Designing an antibody Fv against acyl carrier protein

The binder covers a mostly helical surface of acyl carrier protein, where hydrophobic side chains lie among polar and charged ones, along with an adjoining loop. All structures here are computer models, and all effects on binding are predicted from them rather than measured.

Target sequence: MEITAPDVVDAIGSVMDELSHMQPDDAFADLDIDSLTLVEAAVILSNKFGVRVDEFELADAGNAHAAAAMLTNRLAPRNAS

Starting Fv: VH: QVQLQESGPGLVKPSETLSLTCTVSGFSLSGRSWHWVRQAPGKGLEWLGVIFASGITVYNTPFTSRLTISVDTSKNQFSLKLSSVTAADTAVYYCARSDDMALEHWGQGTLVTVSS VL: EIVLTQSPDFQSVTPKEKVTITCRASQSVVNNLHWYQQKPDQSPKLLIKHTSDLESGIPSRFSGSGSGTDFTLTINSLEAEDAATYYCQQSDNGLSTFGQGTKLEIK

Binder residues are marked HC (heavy chain) or LC (light chain), and unmarked residues belong to the target. Numbering runs sequentially along each chain. The parent is the best design so far.

1. Problem: Would the binder be expected to bind better or worse after HC F52Y and HC D100T? Solution: Worse, apparently, so the parent stays. HC Phe52 in CDR-H2 rests against the target's Leu36, Val39 and Glu40, while HC Asp100 in CDR-H3 only grazes Ser35 and Leu36. The new design cannot be placed reliably on the target, so its contacts offer no explanation.

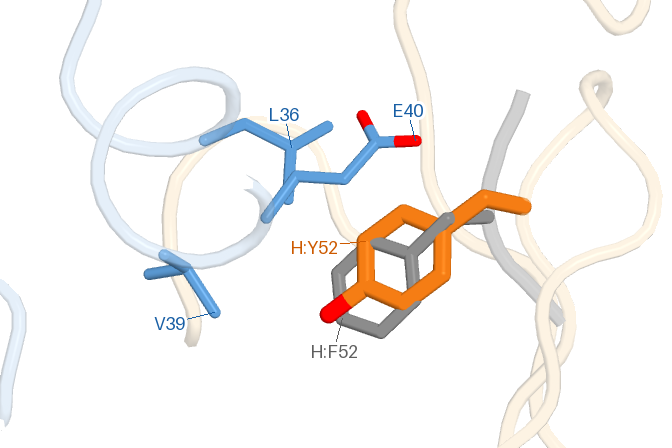
HC F52Y is laid onto the parent's pose near Leu36, Val39 and Glu40, with the old side chain gray, the new one orange and target residues blue. The close-ups each come from a single predicted structure, whose polar contacts are dashed; a bond that most other predictions lack is treated as absent in the text.

2. Problem: Does LC V30L give better predicted affinity than the parent has? Solution: No, poorer affinity, and the change is dropped. LC Val30 in CDR-L1 lies against the target's Phe56. Leucine is longer and branches differently, which may fit less well, but the modelled pose is too uncertain to tell.

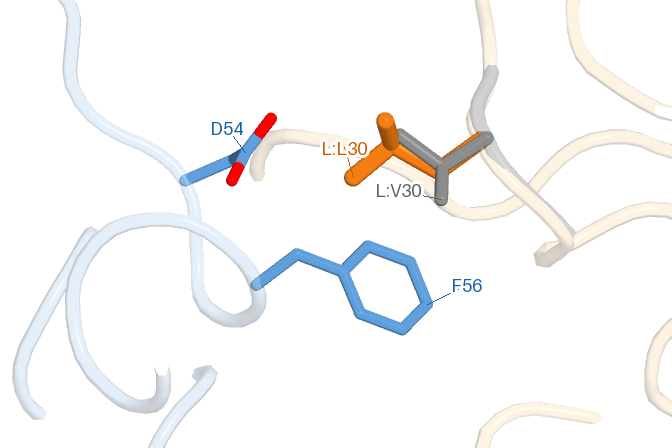
LC V30L is laid onto the parent's pose beside Asp54 and Phe56.

3. Problem: Is predicted binding impaired by HC S33A? Solution: Not at all; it's enhanced, and this design becomes the parent. Both serine and alanine at this CDR-H1 position touch Leu36. Removing the hydroxyl plausibly gives that hydrophobic side chain a more suitable neighbour.

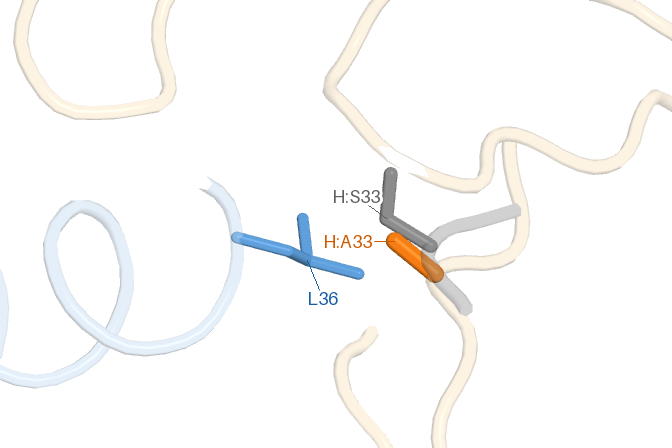
HC S33A is shown beside Leu36.

4. Problem: Do HC R32P and LC V30I weaken or strengthen the modelled grip? Solution: Neither, it is essentially unchanged, and the parent stays. HC Pro32 skims Leu36 as the arginine does, and LC Ile30 keeps valine's contact with Phe56. LC Asn93 gains a contact with Asp54, without evident benefit.

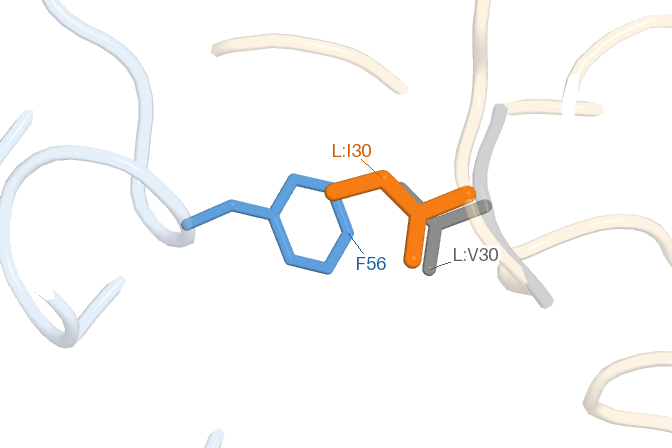
LC V30I is shown beside Phe56.

5. Problem: Would predicted binding be better or worse after HC R32Y and HC F52Y? Solution: Far worse, and both are dropped. In the parent, HC Arg32 hardly reaches Leu36, whereas HC Phe52 covers Leu36, Val39 and Glu40. No reliable pose emerges. Both designs containing HC Tyr52 fare poorly, which casts suspicion on its added hydroxyl, though neither isolates it.

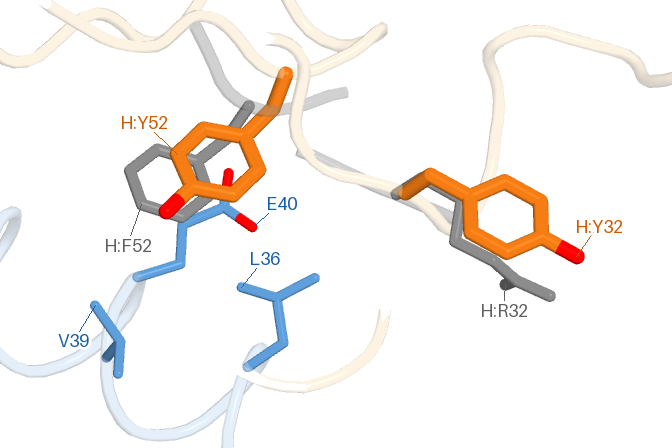
HC F52Y and HC R32Y are laid onto the parent's pose near Leu36, Val39 and Glu40.

6. Problem: Does HC V58N improve on the parent's computed affinity? Solution: No, it is poorer, so valine stays. Either side chain at this CDR-H2 position meets Val43, but a polar amide probably suits that nonpolar partner less well. LC Asn93 also loses its hydrogen bond to the Val43 backbone.

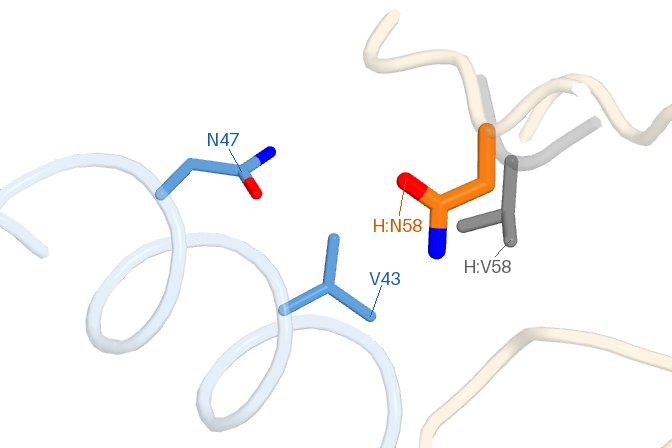
HC V58N is shown with Val43 and Asn47.

7. Problem: Is modelled binding impaired by HC D100A? Solution: Yes, impaired, and the parent stays. HC Asp100 brushes Ser35 and Leu36, while alanine brushes only Ser35. So small a difference in contacts does not explain the loss.

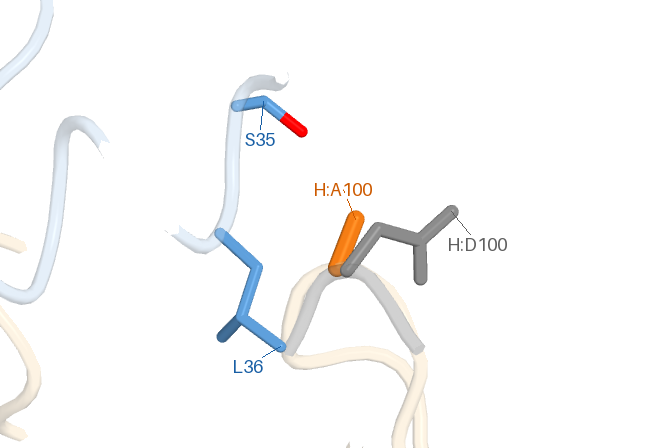
HC D100A is shown with Ser35 and Leu36.

8. Problem: Do LC D92L and LC N93G weaken or strengthen the predicted grip? Solution: They strengthen it, and both CDR-L3 changes are carried forward. LC Asp92 forms a salt bridge with Arg52 but sits near the similarly charged Asp54; leucine instead packs against Asp54 and Phe56. LC Asn93 touches Arg52 and hydrogen-bonds to Ser46 and the backbones of Val43 and Val53; glycine trades these for a hydrogen bond from its backbone to Glu55. Less repulsion and new packing may outweigh the lost polar contacts, though the credit cannot be divided.

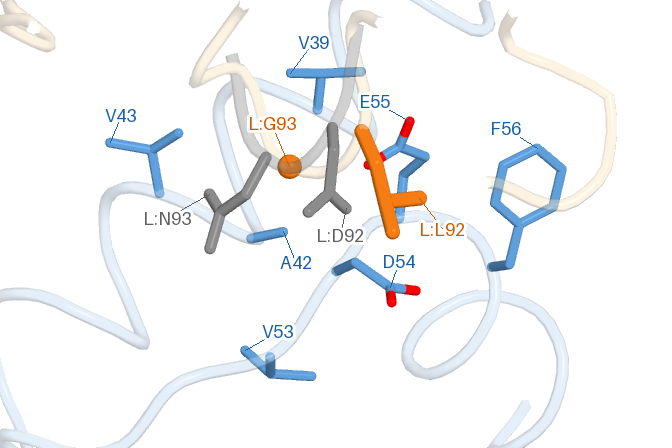
LC D92L and LC N93G are shown with Val43, Val53, Asp54, Glu55 and Phe56.

9. Problem: Would the binder be expected to bind better or worse after HC F52N and HC M101L? Solution: Worse, so neither is kept. HC Asn52 hydrogen-bonds to Asp34 and still touches Leu36, but lacks the ring's contacts with Val39 and Glu40. In CDR-H3, HC Met101 lies on Leu36 and Val39, whereas leucine meets Ser35 and Glu55. The pose shifts, HC Ser54 loses its hydrogen bond to Glu40, and HC Ile56 moves from Val43 and Ile44 to Leu36 and Glu40. The original pair seems to cover this hydrophobic patch better.

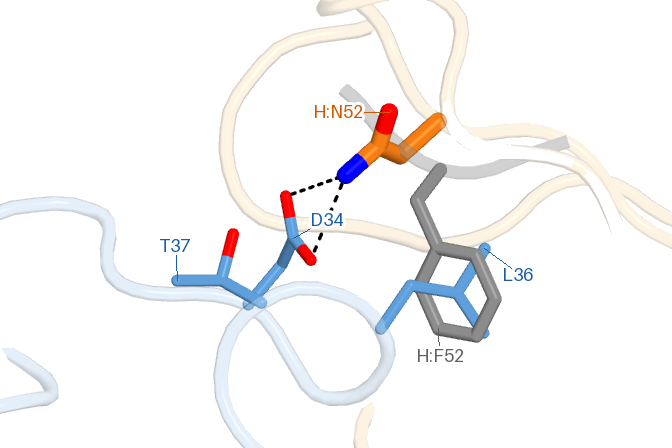
HC F52N is shown near Asp34, Leu36 and Thr37, with the parent laid onto the new pose.

10. Problem: Do HC V58Y and LC N32D give better predicted affinity than the parent has? Solution: No, far poorer affinity, and both are dropped. LC Asn32 in CDR-L1 hydrogen-bonds to Glu55 and touches Phe56, whereas aspartate puts a negative charge near Asp54 and Glu55. HC Tyr58 keeps the Val43 contact and reaches Asn47. The pose shifts, taking HC Ala33 and HC Phe52 off Leu36. Repulsion is a likely cause, though tyrosine's bulk may contribute.

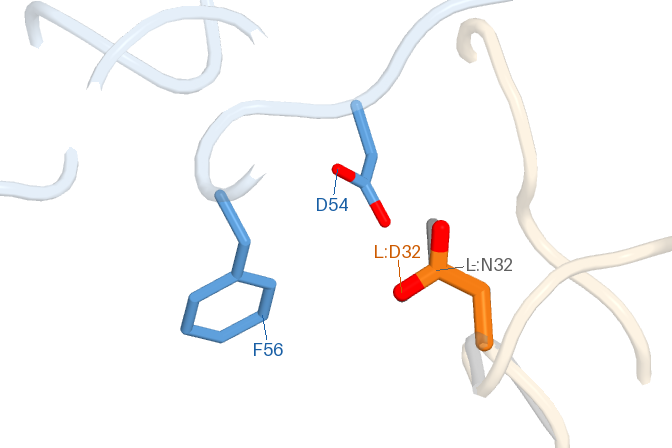
LC N32D is shown near Asp54 and Phe56, with the parent laid onto the new pose.

11. Problem: Is computed binding impaired by LC N32R? Solution: Not at all; it's enhanced, making this the new parent. Arginine replaces the hydrogen bond to Glu55 with a salt bridge and still lies against Phe56. Its positive tip and long stem appear well matched to an acid beside an aromatic ring. Elsewhere, the HC Thr57 backbone gains a hydrogen bond to Asn47, while HC Ala33 leaves Leu36.

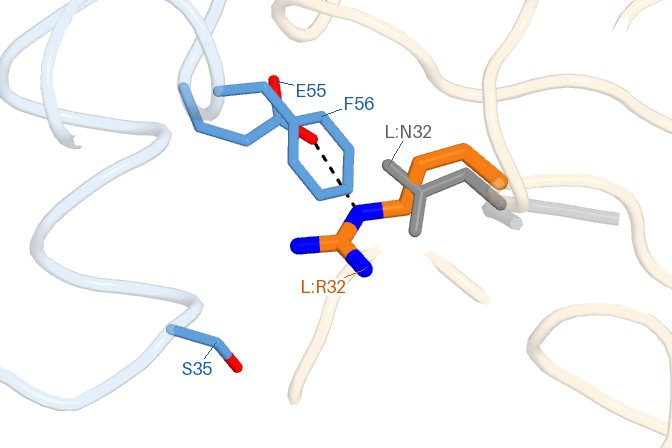
LC N32R is shown with Ser35, Glu55 and Phe56.

12. Problem: Do LC V30L and LC R32G weaken or strengthen the modelled grip? Solution: They weaken it, and the parent stays. LC Leu30 keeps valine's contact with Phe56, but LC Gly32 makes no lasting contact, giving up both Glu55 and Phe56. HC Ala33 regains Leu36, and HC Thr57 loses its bond to Asn47. The missing arginine probably matters, although LC V30L is also unfavorable alone in design 2.

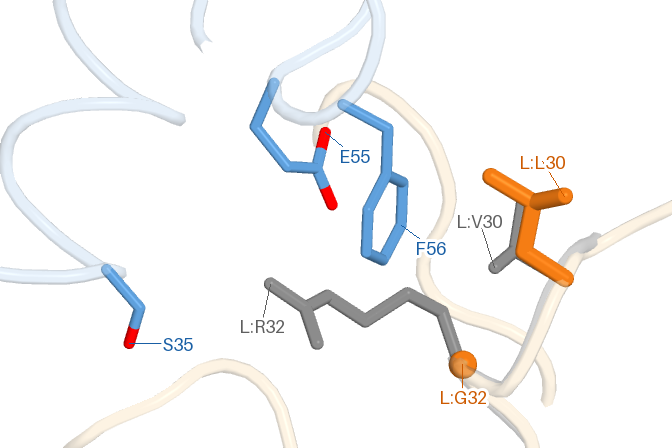
LC R32G and LC V30L are shown with Ser35, Glu55 and Phe56.

13. Problem: Would predicted binding be better or worse after LC L92A? Solution: Far worse, so leucine stays. Alanine keeps the hydrogen bond from its backbone to Arg52 but no longer reaches Asp54 and Phe56. Backbone hydrogen bonds from LC Gly93 to Arg52 and from HC Thr57 to Asn47 also disappear, and new HC contacts with Leu36, Val39 and Glu40 do not compensate. This single change suggests that leucine's packing is a major support of the interface.

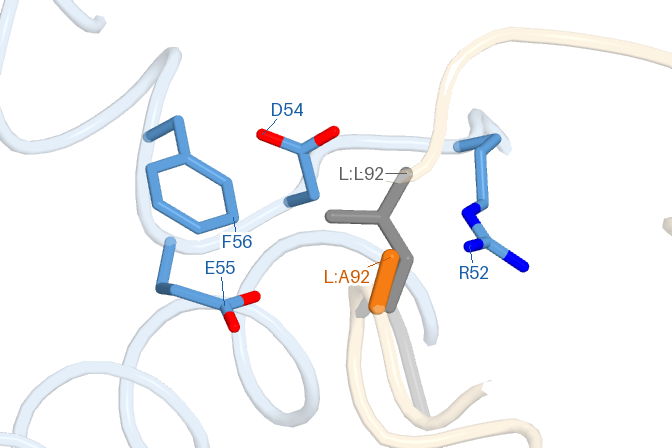
LC L92A is shown with Arg52, Asp54, Glu55 and Phe56.

14. Problem: Does LC L92R improve on the parent's computed affinity? Solution: No, it is poorer, and the change is dropped. Arginine forms a salt bridge with Asp54 but loses leucine's contact with Phe56 and its backbone bond to Arg52. The HC Thr57 bond to Asn47 goes too. Nonpolar packing seems to be worth more here than a charge pair.

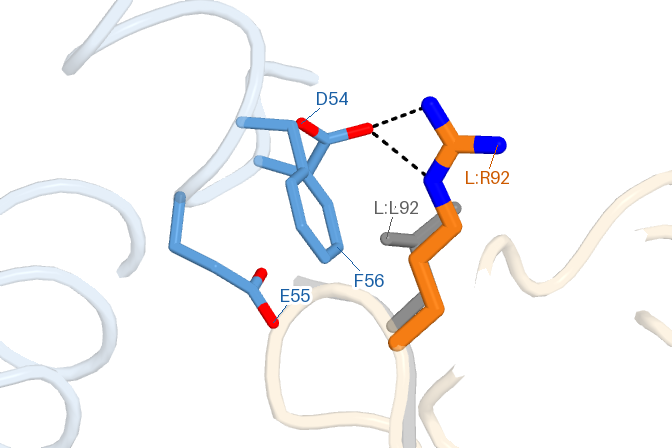
LC L92R is shown with Asp54, Glu55 and Phe56.

15. Problem: Is predicted binding impaired by HC I56A? Solution: No, it's preserved, though with no gain the parent stays. HC Ile56 in CDR-H2 rests on Val15, Val43 and Ile44, while alanine only grazes the last two. New contacts of HC Phe52 with Val43 and HC Ser54 with Val15 may make up the difference.

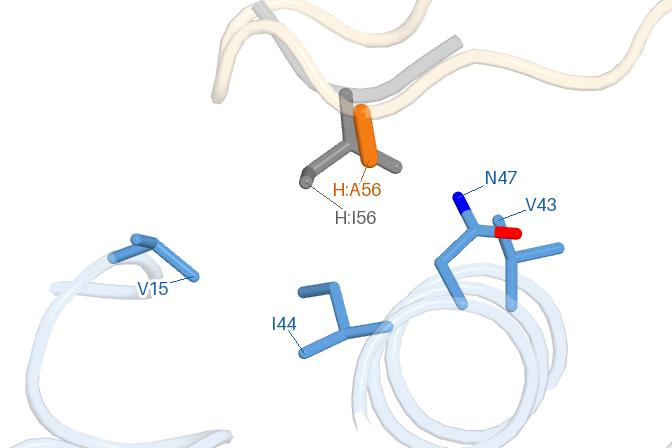
HC I56A is shown with Val15, Val43, Ile44 and Asn47.

16. Problem: Does HC D100V weaken or strengthen the modelled grip? Solution: Neither, it is essentially unchanged, and aspartate stays. Aspartate lightly touches Ser35 and Leu36, and valine only Ser35. The charge therefore seems dispensable, and the contacts do not reveal why valine is tolerated when alanine, in an earlier parent, is not.

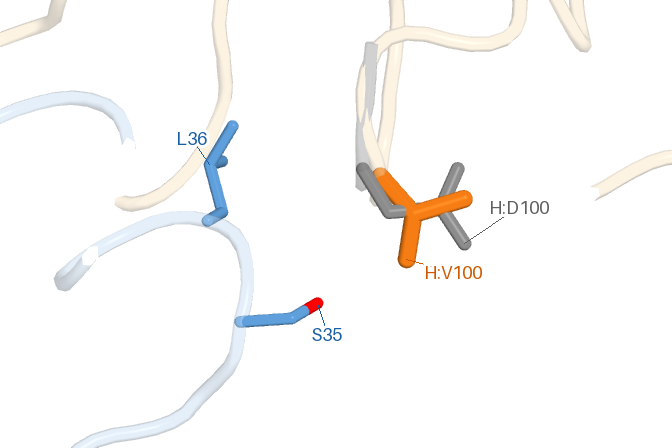
HC D100V is shown with Ser35 and Leu36.

17. Problem: Would the binder be expected to bind better or worse after LC N31I and LC R32L? Solution: Worse, apparently, so neither is kept. LC Ile31 loses asparagine's faint contact with Phe56. LC Leu32 still meets that ring but cannot form the salt bridge with Glu55. HC Ala33 returns to Leu36 as HC Thr57 releases Asn47. Packing alone seems a poor substitute for the arginine, though both changes may contribute.

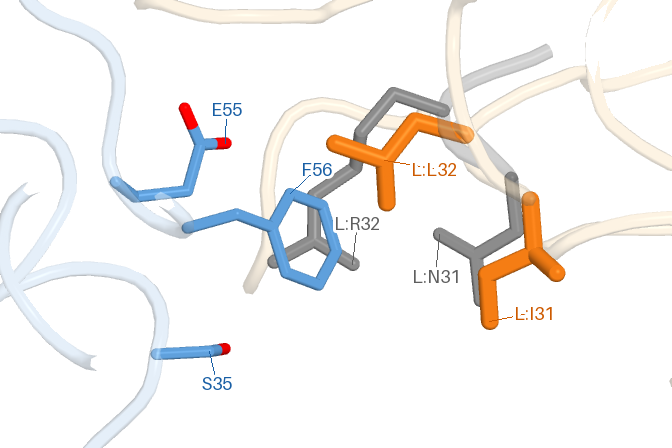
LC R32L and LC N31I are shown with Ser35, Glu55 and Phe56.

18. Problem: Do HC R32G and LC R32N give better predicted affinity than the parent has? Solution: No, poorer affinity, and the parent stays. HC Gly32 skims Leu36 as the arginine does. LC Asn32 keeps Phe56 but offers Glu55 a hydrogen bond in place of the salt bridge, and the backbone bonds from HC Thr57 to Asn47 and LC Gly93 to Arg52 are lost. Undoing the change of design 11 is the likelier cause.

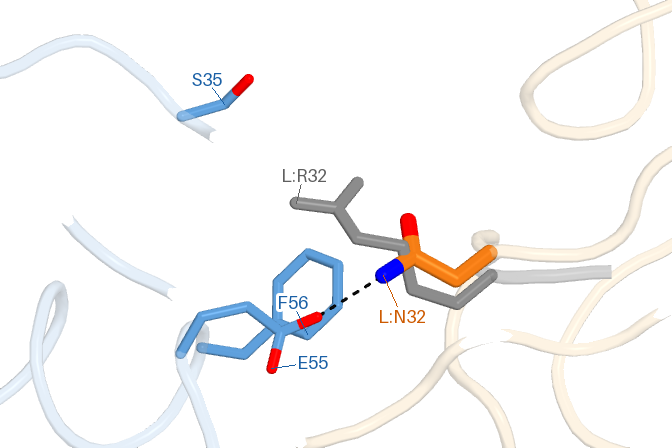
LC R32N is shown with Ser35, Glu55 and Phe56.

The best overall is design 11, which carries HC S33A, LC N32R, LC D92L and LC N93G. Its interface is modelled with confidence, and it is predicted to bind far better than the starting Fv.

Final sequence: VH: QVQLQESGPGLVKPSETLSLTCTVSGFSLSGRAWHWVRQAPGKGLEWLGVIFASGITVYNTPFTSRLTISVDTSKNQFSLKLSSVTAADTAVYYCARSDDMALEHWGQGTLVTVSS VL: EIVLTQSPDFQSVTPKEKVTITCRASQSVVNRLHWYQQKPDQSPKLLIKHTSDLESGIPSRFSGSGSGTDFTLTINSLEAEDAATYYCQQSLGGLSTFGQGTKLEIK

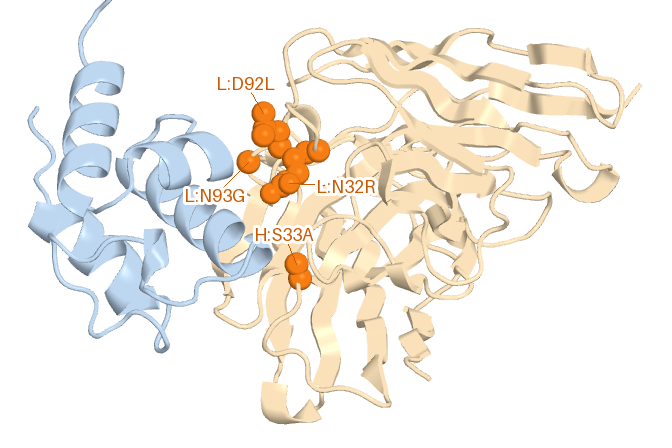
The whole final complex is shown with the target pale blue, the binder pale orange and the side chains that differ from the start as orange spheres.

Around the target's Asp54, Glu55 and Phe56, the predictions favor arginine at LC 32, pairing with Glu55, and leucine at LC 92, covering Asp54 and Phe56. Glycine at LC 93 accompanies that leucine and offers backbone hydrogen bonds to Arg52 and Glu55, while valine or isoleucine suits LC 30 beside Phe56. They argue against acidic side chains at LC 32 or LC 92, alanine or arginine at LC 92, and leucine at LC 30.

Along Leu36, Val39 and Val43, the predictions favor nonpolar partners: phenylalanine at HC 52, methionine at HC 101 and valine at HC 58, with HC Ser54 hydrogen-bonding to Glu40. Alanine is preferred to serine at HC 33, although its Leu36 contact comes and goes. HC 56 tolerates alanine, and HC 100 tolerates valine. Asparagine at HC 58 and alanine at HC 100 are best avoided, as are, on the weaker evidence of paired changes, tyrosine or asparagine at HC 52 and tyrosine at HC 58.